# Side-chain substitutions in a minibinder against a Pseudoalteromonas HAD-IB family hydrolase

The target, a HAD-IB family hydrolase from Pseudoalteromonas: MLSHIFDIDGTLTKSGHDLWFLTMQELCEPIAFKALVTEWEKKNKTYEHSYQLLVGTLKLLRDISNPEEQIFNTAKRLTLGLIDEQLVPAQAILTLRQSIRLCDLVVLNTANYSEAAKGFTAALLERDLISLSEYKKLVILATNTNWADYSAECFNMGDVKIHTYYRYLQREGYPVKVPDKAFVDDPLFNDASLANDALEVVVVDNAKNKDYVRKTGFERVFWY

The starting design, a 64-residue minibinder: MRRIKRRMRRRMRRRRRNFRLIAESFRYNPGYAEEYLEFFKAAYPPYISDEDLEEFLRALREAL

Predicted structure:
Amino acid sequence: MLSHIFDIDGTLTKSGHDLWFLTMQELCEPIAFKALVTEWEKKNKTYEHSYQLLVGTLKLLRDISNPEEQIFNTAKRLTLGLIDEQLVPAQAILTLRQSIRLCDLVVLNTANYSEAAKGFTAALLERDLISLSEYKKLVILATNTNWADYSAECFNMGDVKIHTYYRYLQREGYPVKVPDKAFVDDPLFNDASLANDALEVVVVDNAKNKDYVRKTGFERVFWY
Amino acid sequence: MRRIKRRMRRRMRRRRRNFRLIAESFRYNPGYAEEYLEFFKAAYPPYISDEDLEEFLRALREAL
């Protein structure tokens, strides 16, 4: 069983265009959301601090109707805009499609909400960047939320990312084995478990990861 | 295969150094630590020695 895993934000989109941030910025009350982000930016980069940002943002989403639908629609519309501005690199999508042709399993593994990840893939389909058959083959592993009480059932970041992958393999009757290849942009934090476990790791080179990725010995790629 | 095993050993040493950070994420996801140990045992055996795996699992349990 051959498997490839892709992160979405910063991997299939260019750095600086975080779909989670753009989506929440549009849906959440702007003063309160800015305050949450400003406080998060002051703190060391840890799972706990990112979890606090998620929880705070979920509280703000209590004020909107039909959050599942609004997140999906907003993420899709924003992704269509990113595609139109060439901020979803063509080489990234060609690589994704090559993996779909080669592999038994291709997974998008993201810390974003499942609804936003679905919006992202729907936008790829609408712009004919992937075919309907390729769209149907993509597996999404994402942050899951209980929308009855606005709590995170699973915050899919850091070491949780590889855990959700192994749970998926077990649930679907695949042998539990390491991924053959992972495409990531944050191999020492957000994508650390994917980068640690996959047999091959490709890091999307961007300004955010230049210096520390150079010291890790990972293969690097720059997508135009 | 020898190159893959060397790469996997290096990655395991890195994970051992970061166990405190790993334990932090599992605190917010109860039950994941024990499940992760089972998955790790299933996923890794073809690529490392039994002794290295046991040492890693012991270190991980001590960190959690």
């Amino acid at each position: 069983m051959l498997s490839h895993i892709f992160d979405i934000d910063g991997t299939l989109t260019k750095s600086g265009h975080d779909l989670w941030f753009l989506t929440m910025q549009e849906l959440c009350e702007p003063i309160a959301f800015k305050a949450l982000v400003t406080e998060w930016e002051k703190k060391n980069k840890t799972y706990e601090h990112s979890y606090q940002l998620l929880v705070g943002t979920l509280k703000l989403l209590r004020d909107i109707s039909n959050p599942e639908e609004q997140i999906f629609n907003t993420a899709k519309r924003l992704t269509l805009g990113l595609i139109d501005e060439q901020l979803v690199p063509a080489q990234a999508i060609l690589t994704l499609r090559q993996s779909i042709r080669l592999c038994d399993l291709v997974v998008l593994n993201t810390a974003n909400y499942s609804e936003a990840a679905k919006g992202f893939t729907a936008a790829l389909l609408e712009r004919d960047l992937i075919s309907l058959s390729e769209y149907k083959k993509l597996v999404i592993l994402a942050t899951n939320t209980n929308w009855a009480d606005y709590s995170a059932e699973c915050f899919n970041m850091g070491d949780v990312k590889i855990h959700t992958y192994y749970r998926y393999l077990q649930r679907e009757g695949y042998p539990v084995k390491v991924p053959d290849k992972a495409f990531v942009d944050d191999p020492l934090f957000n994508d650390a478990s994917l980068a640690n476990d996959a047999l091959e790791v490709v890091v999307v080179d961007n300004a955010k990861n230049k210096d520390y990725v150079r010291k890790t010995g990972f293969e690097r790629v720059f997508w135009y | 295969m020898r190159r893959i095993k060397r790469r996997m050993r290096r990655r395991m040493r890195r994970r051992r150094r970061n166990f405190r950070l790993i334990a932090e994420s599992f605190r917010y996801n109860p039950g994941y630590a024990e499940e992760y140990l089972e998955f790790f045992k299933a996923a890794y055996p073809p690529y490392i020695s039994d002794e290295d795996l046991e040492e890693f699992l012991r270190a991980l349990r001590e960190a959690l």

Two binder helices and their connecting loop lay against the site. Helix 1 ran from target residues A195 to L199, past the acidic D159, to a patch formed by Y47, E48 and Y51. Helix 2 followed the target helix bearing H163, Y166, R167 and Q170, and reached the target loop from V176 to V178.

All structures and binding outcomes described here were computed, and none was measured. Each design was built on and compared with the current lead, the best design up to that point.

Design 1. Y28K replaced a helix 1 tyrosine that rested against target Y47, E48 and Y51 and hydrogen-bonded to E48. In terms of predicted binding, it was a large step backward from the starting design. The variant could not be placed reliably on the target, so its contacts were unknown. In this sequence, lysine may have been unable to make up for the ring's packing.

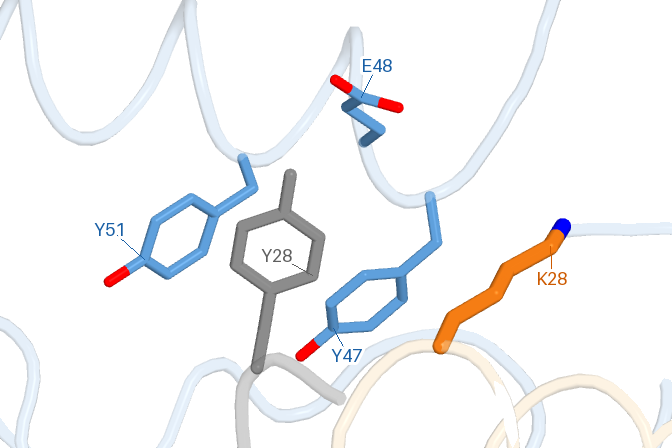
Y28K laid onto the earlier pose, with the old side chain in gray, the new one in orange and target Y47, E48 and Y51 in blue. Dashes in these pictures mark polar contacts in a single prediction; the text goes by what most predictions agree on, which may be fewer bonds.

Design 2. R15K and Y44W changed a helix 1 arginine that formed salt bridges with target D159 and D197, and a helix 2 tyrosine that touched target V178 and hydrogen-bonded to D197. What the pair did to predicted binding was reduce it sharply. No dependable pose emerged. Lysine preserved the charge, making tryptophan's bulk a plausible cause, though neither substitution was tested alone.

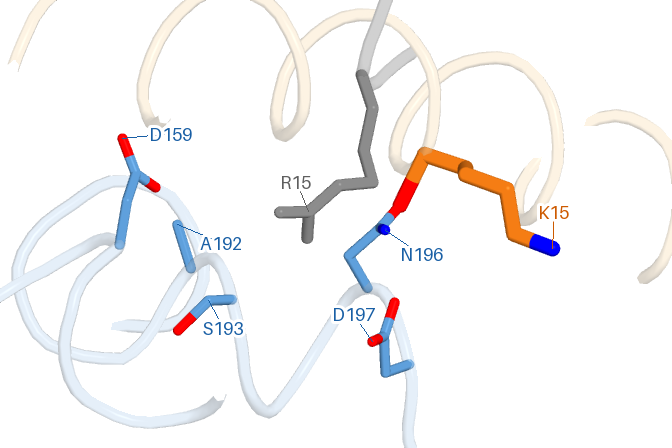
R15K beside target D159, N196 and D197.

Design 3. M8H and E35S replaced a helix 1 methionine that only grazed target V178, D197 and L199, and a helix 2 glutamate that hydrogen-bonded to target H163 and paired with R167. Compared with the current lead, this binder showed a loss of predicted affinity. Its placement was uncertain. Losing the salt bridge could have contributed, as could putting a polar ring near nonpolar side chains.

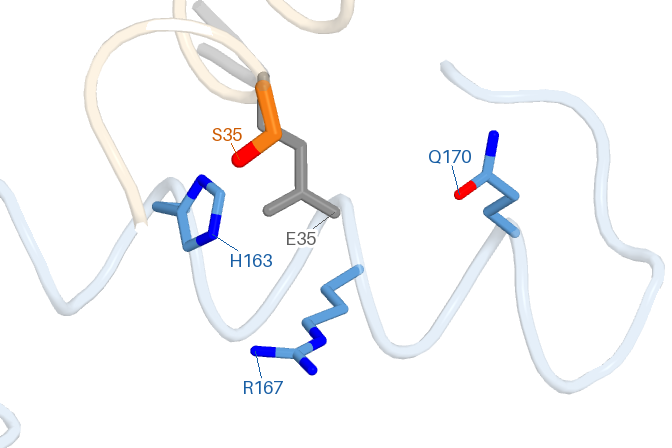
E35S beside target H163, R167 and Q170.

Design 4. R11V, I22H and S25L all fell in helix 1. R11 had hydrogen-bonded to the target backbone at A195 and A198, while I22 touched target D159 and S25 touched target Y47. Under these substitutions, modelled binding was worse. There was no trustworthy complex to inspect. Valine's side chain cannot donate hydrogen bonds, which offered one possible explanation.

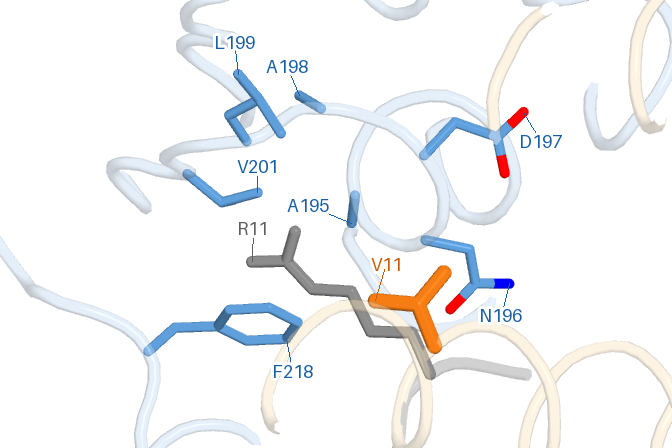
R11V laid onto the earlier pose, near target A195, N196, A198 and L199.

Design 5. E24N removed a helix 1 carboxylate close to the like-charged target E48, and A43R replaced a helix 2 alanine nestled against target Y166, V176 and K177. For predicted binding, this was a major setback from the current lead. The binding geometry was unresolved. Crowding by the long arginine may have outweighed any relief of charge repulsion.

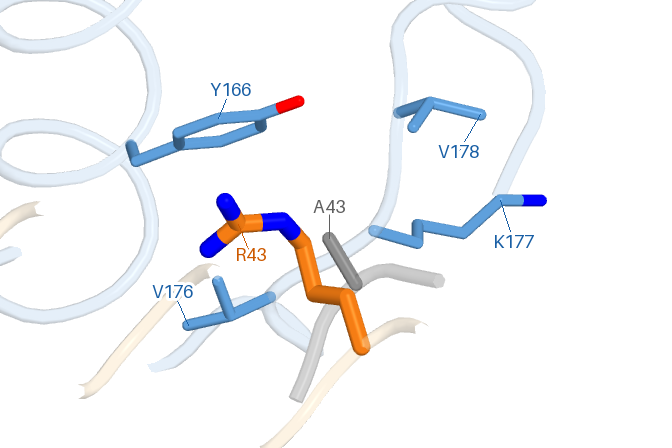
A43R beside target Y166, V176, K177 and V178.

Design 6. S25F and Y28F altered neighbors on helix 1 that both touched target Y47, the tyrosine also contacting target E48 and Y51. Their effect on computed binding was to reduce it greatly. With no reliable pose, added bulk at position 25 could not be separated from loss of the hydroxyl at 28.

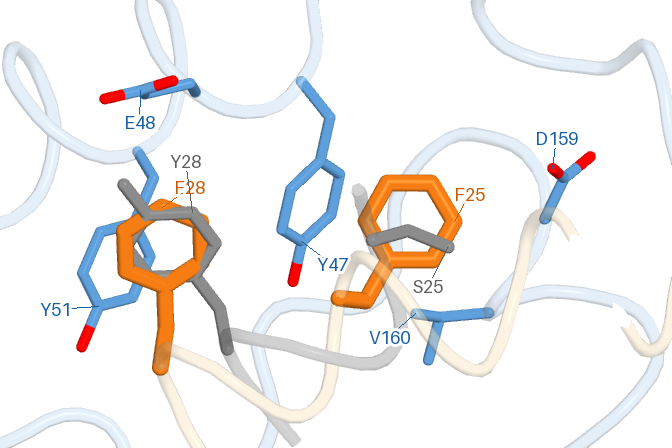
S25F and Y28F near target Y47, E48, Y51 and D159.

Design 7. Y32H replaced a helix 2 tyrosine that lay against target V160, H163 and R167 and hydrogen-bonded to R167. Relative to the current lead, the variant showed a large loss of predicted affinity. Its contacts could not be assigned, but the smaller, more polar ring probably matched neither tyrosine's reach nor its packing.

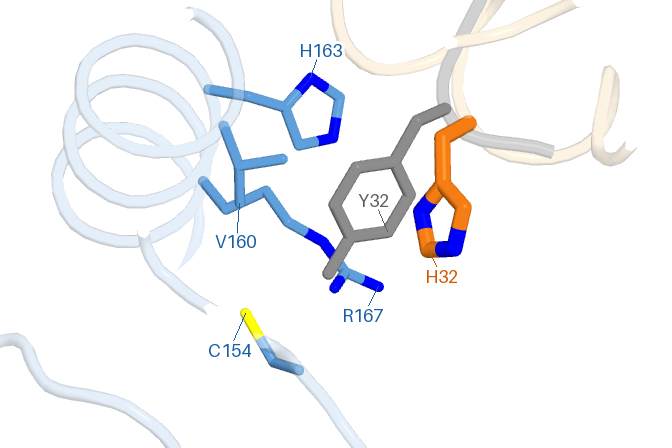
Y32H laid onto the earlier pose, near target V160, H163 and R167.

Design 8. R15K, N29F and F39L came together. Binder R15 had paired with target D159 and D197, the loop residue N29 had hydrogen-bonded to target Y47, and F39 in helix 2 had contacted target H163, Y166, R167, Q170 and V176. Under these substitutions, predicted binding was better, and this design became the current lead. K15 kept the salt bridges, and L39 kept its predecessor's partners except H163. F29 settled against target A152, E153, C154 and F155. Elsewhere, binder F26 gained contact with target D159, V160 and H163, while binder Y32 lost V160. Broader nonpolar packing was a likely reason, although this design alone could not apportion credit.

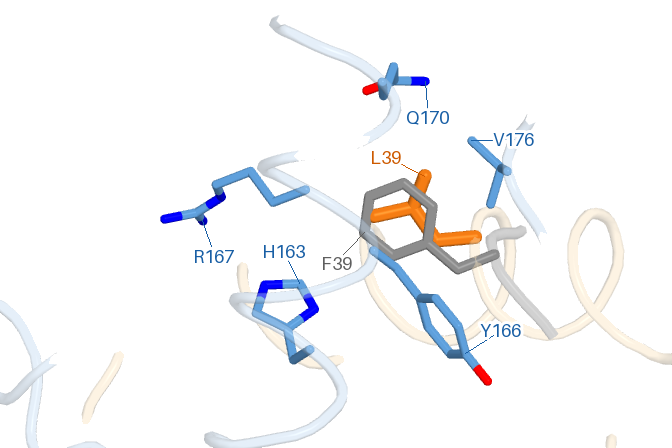
F39L among target H163, Y166, R167, Q170 and V176.

Design 9. R11Y, L21D and Y36W replaced the arginine bonded to the backbone of target A198, a helix 1 leucine without lasting target contacts, and a helix 2 tyrosine resting on target H163. In terms of modelled binding, this was a long step backward from the current lead. No convincing pose was found. Lost backbone bonding, a new negative charge near target D159 and an oversized ring were all possible causes.

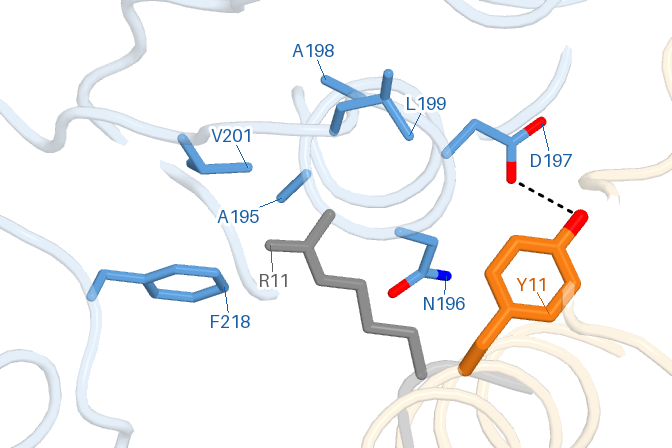
R11Y near target A195, N196, A198 and L199.

Design 10. R27L replaced a helix 1 arginine that formed a salt bridge with target E48 in the current lead. What it did to predicted binding was weaken it severely. The variant's position on the target was uncertain, but the result suggested that positive charge near E48 mattered in this lead.

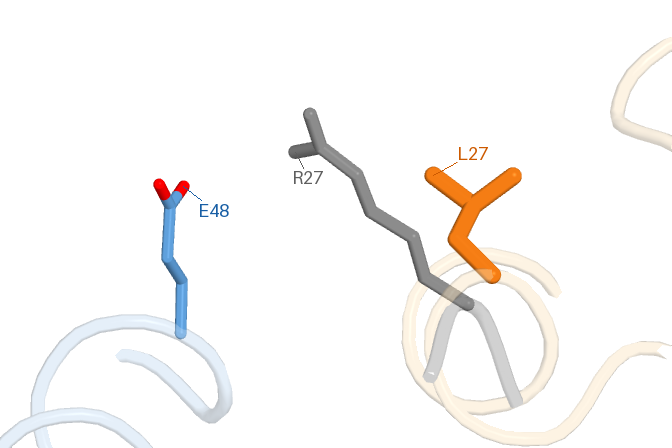
R27L beside target E48.

Design 11. F29N restored the original loop residue, removing the ring that lay along target A152 to F155. In comparison to the current lead, this binder showed a loss of predicted affinity. N29 regained its hydrogen bond to target Y47, and binder Y32 picked up target C154, but these apparently did not compensate. The reversal isolated position 29 and supported phenylalanine's packing as a contributor to the gain in design 8.

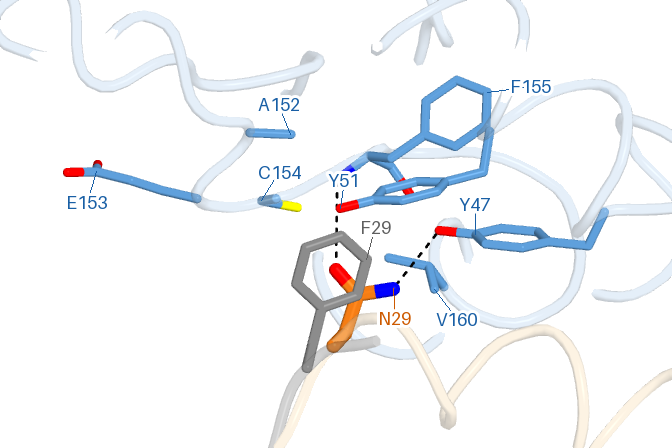
F29N near target Y47, A152, E153, C154 and F155.

Design 12. Y28R replaced the tyrosine that still leaned on target Y47, E48 and Y51. Under this substitution, computed binding was much worse, and the complex could not be modelled with confidence. As in design 1, a positive side chain introduced by itself seemed a poor exchange for the ring, despite the nearby target E48.

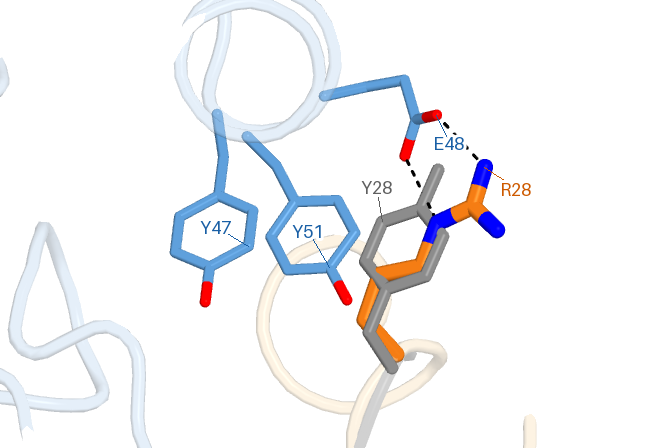
Y28R beside target Y47, E48 and Y51.

Design 13. L21R changed the helix 1 leucine that had no persistent partner on the target. In terms of predicted binding, it was an improvement, and the variant became the current lead. R21 formed a salt bridge with target D159, while binder K15 gave up its own bridge to that residue. Giving target D159 and D197 separate positive partners may have worked better than sharing one lysine.

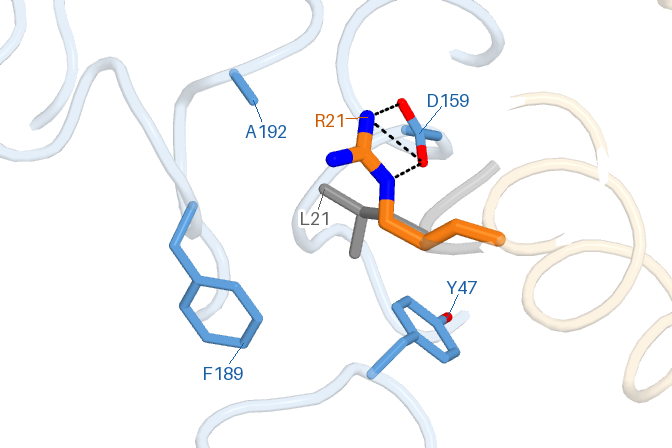
L21R near target Y47, D159, F189 and A192.

Design 14. Y44F and P45A changed adjacent helix 2 residues. Y44 had touched target V178 and D197 and hydrogen-bonded to D197, whereas P45 had no consistent target contact. Their effect on predicted binding was to improve it greatly, and both were carried into the current lead. F44 kept the packing without the hydrogen bond, and A45 found no regular partner, so the contacts did not explain the gain. Alanine may have steadied the helix, or the hydroxyl may have been costly to bury.

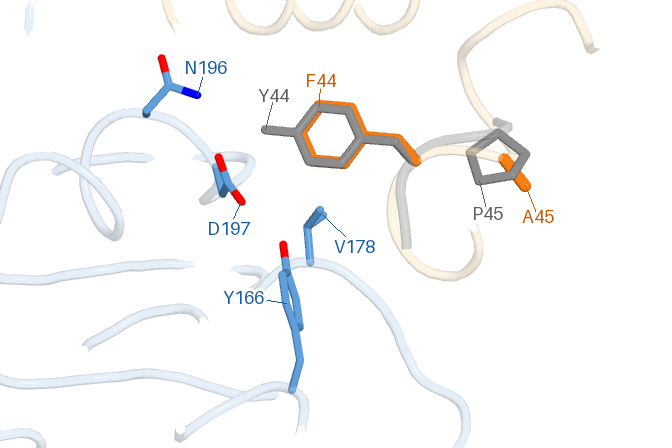
Y44F and P45A near target Y166, V178, N196 and D197.

Design 15. R11L replaced the arginine that now hydrogen-bonded to the target backbone at N196 and A198. Against the current lead, this binder showed lower predicted affinity. L11 touched target N196 and D197 but made no hydrogen bonds. Binder R7 gained bonds to the backbone of target A195 and A198, and binder M8 lost contact with target V178. The neighboring arginine apparently could not fully replace R11's hold on the backbone.

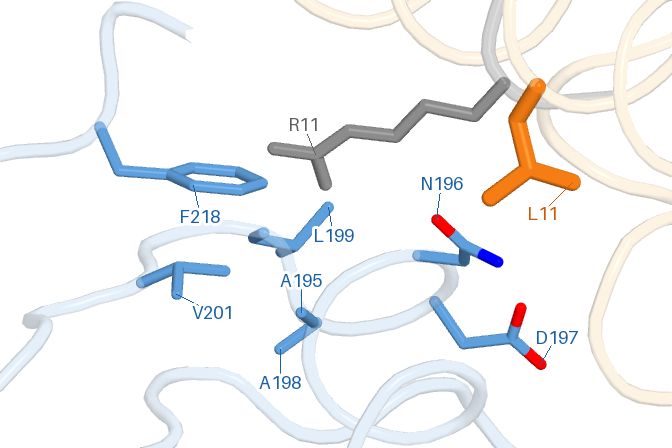
R11L near target A195, N196, D197 and A198.

Design 16. R7M, S25Q and Y28K all lay in helix 1. R7 had hydrogen-bonded to the backbone of target L199, S25 had touched target Y47, and Y28 had rested on target Y47 and Y51. Under these substitutions, predicted binding was essentially unaffected, and the current lead was retained. M7 lay against target L199, Q25 touched target Y47 and hydrogen-bonded to the side chain and backbone of D159, and K28 kept the ring's partners while pairing with target E48. Y28K had been very costly in design 1, so its companions or the substitutions accumulated since probably compensated here.

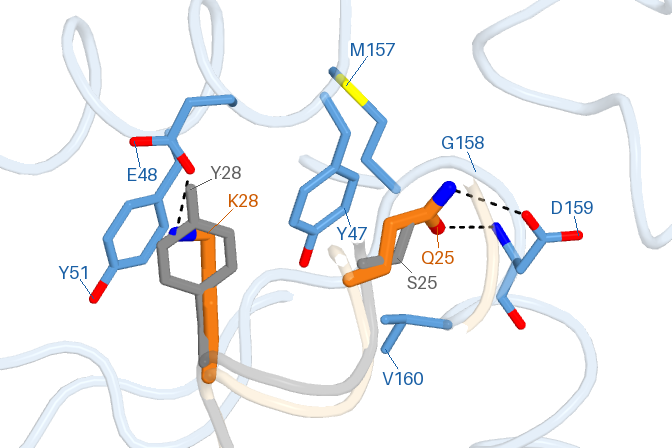
S25Q and Y28K near target Y47, E48, Y51 and D159.

Design 17. I22R, Y32N and E35Q replaced the isoleucine touching target D159 and the helix 2 pair that engaged target H163 and R167. In terms of predicted binding, this was a large step backward from the current lead. R22 formed salt bridges with target D159 and D197, but N32 made no lasting contact. Q35 touched target R167 and hydrogen-bonded to Q170, without the former salt bridge or bond to H163. Binder R11 also lost a backbone hydrogen bond to target N196, and binder F26 lost target V160. These losses likely outweighed the new charge pairs.

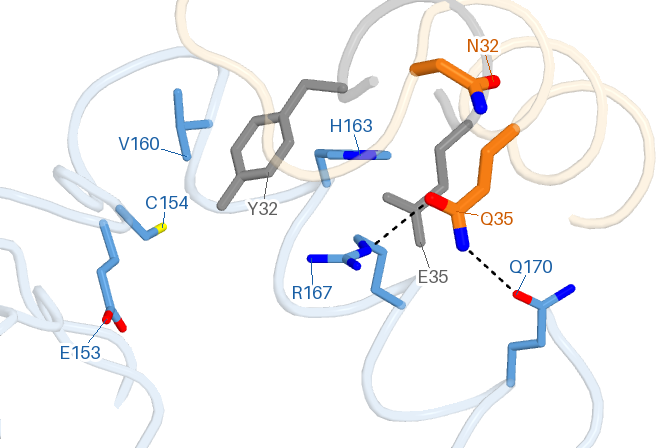
Y32N and E35Q near target V160, H163, R167 and Q170.

The best design overall was design 14, which carried R15K, L21R, N29F, F39L, Y44F and P45A and was predicted to bind far better than the starting design.

Its sequence: MRRIKRRMRRRMRRKRRNFRRIAESFRYFPGYAEEYLELFKAAFAPYISDEDLEEFLRALREAL

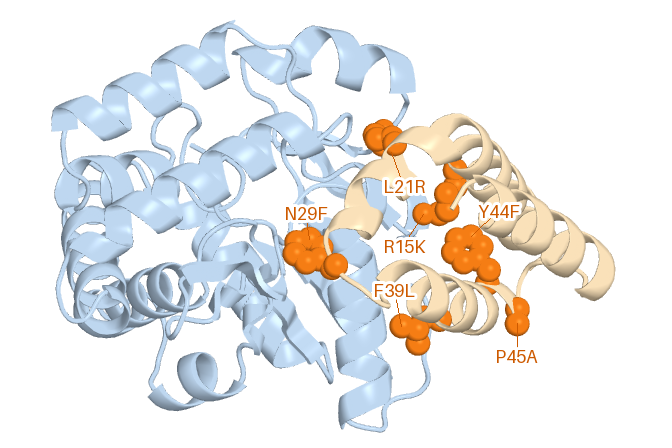
The final complex, with the target in pale blue, the binder in pale orange and the side chains that differ from the start as orange spheres.

Along binder helix 1, the predictions favored arginine at 11 to hydrogen-bond to the target backbone around N196 and A198, and positive side chains at 15 and 21 to meet target D197 and D159. Binder F26 covered target V160 and H163, and the loop preferred phenylalanine to asparagine at 29, against target A152 to F155. Tyrosine was the safest choice at binder position 28, where lysine was tolerated only alongside other changes.

Along helix 2, the predictions favored keeping Y32 and E35 opposite target H163 and R167, with nonpolar L39, A43 and F44 against the surface around target Y166, V176 and V178. Phenylalanine at 44 and alanine at 45 were favored as a pair. The clearest things to avoid in the binder were leucine in place of R11 or R27, a shorter side chain at 32, and a lone exchange of Y28 for a positive residue. Bulkier residues at 36, 43 and 44, or large nonpolar ones at 25, also accompanied weaker predicted binding, but were only tested in combinations.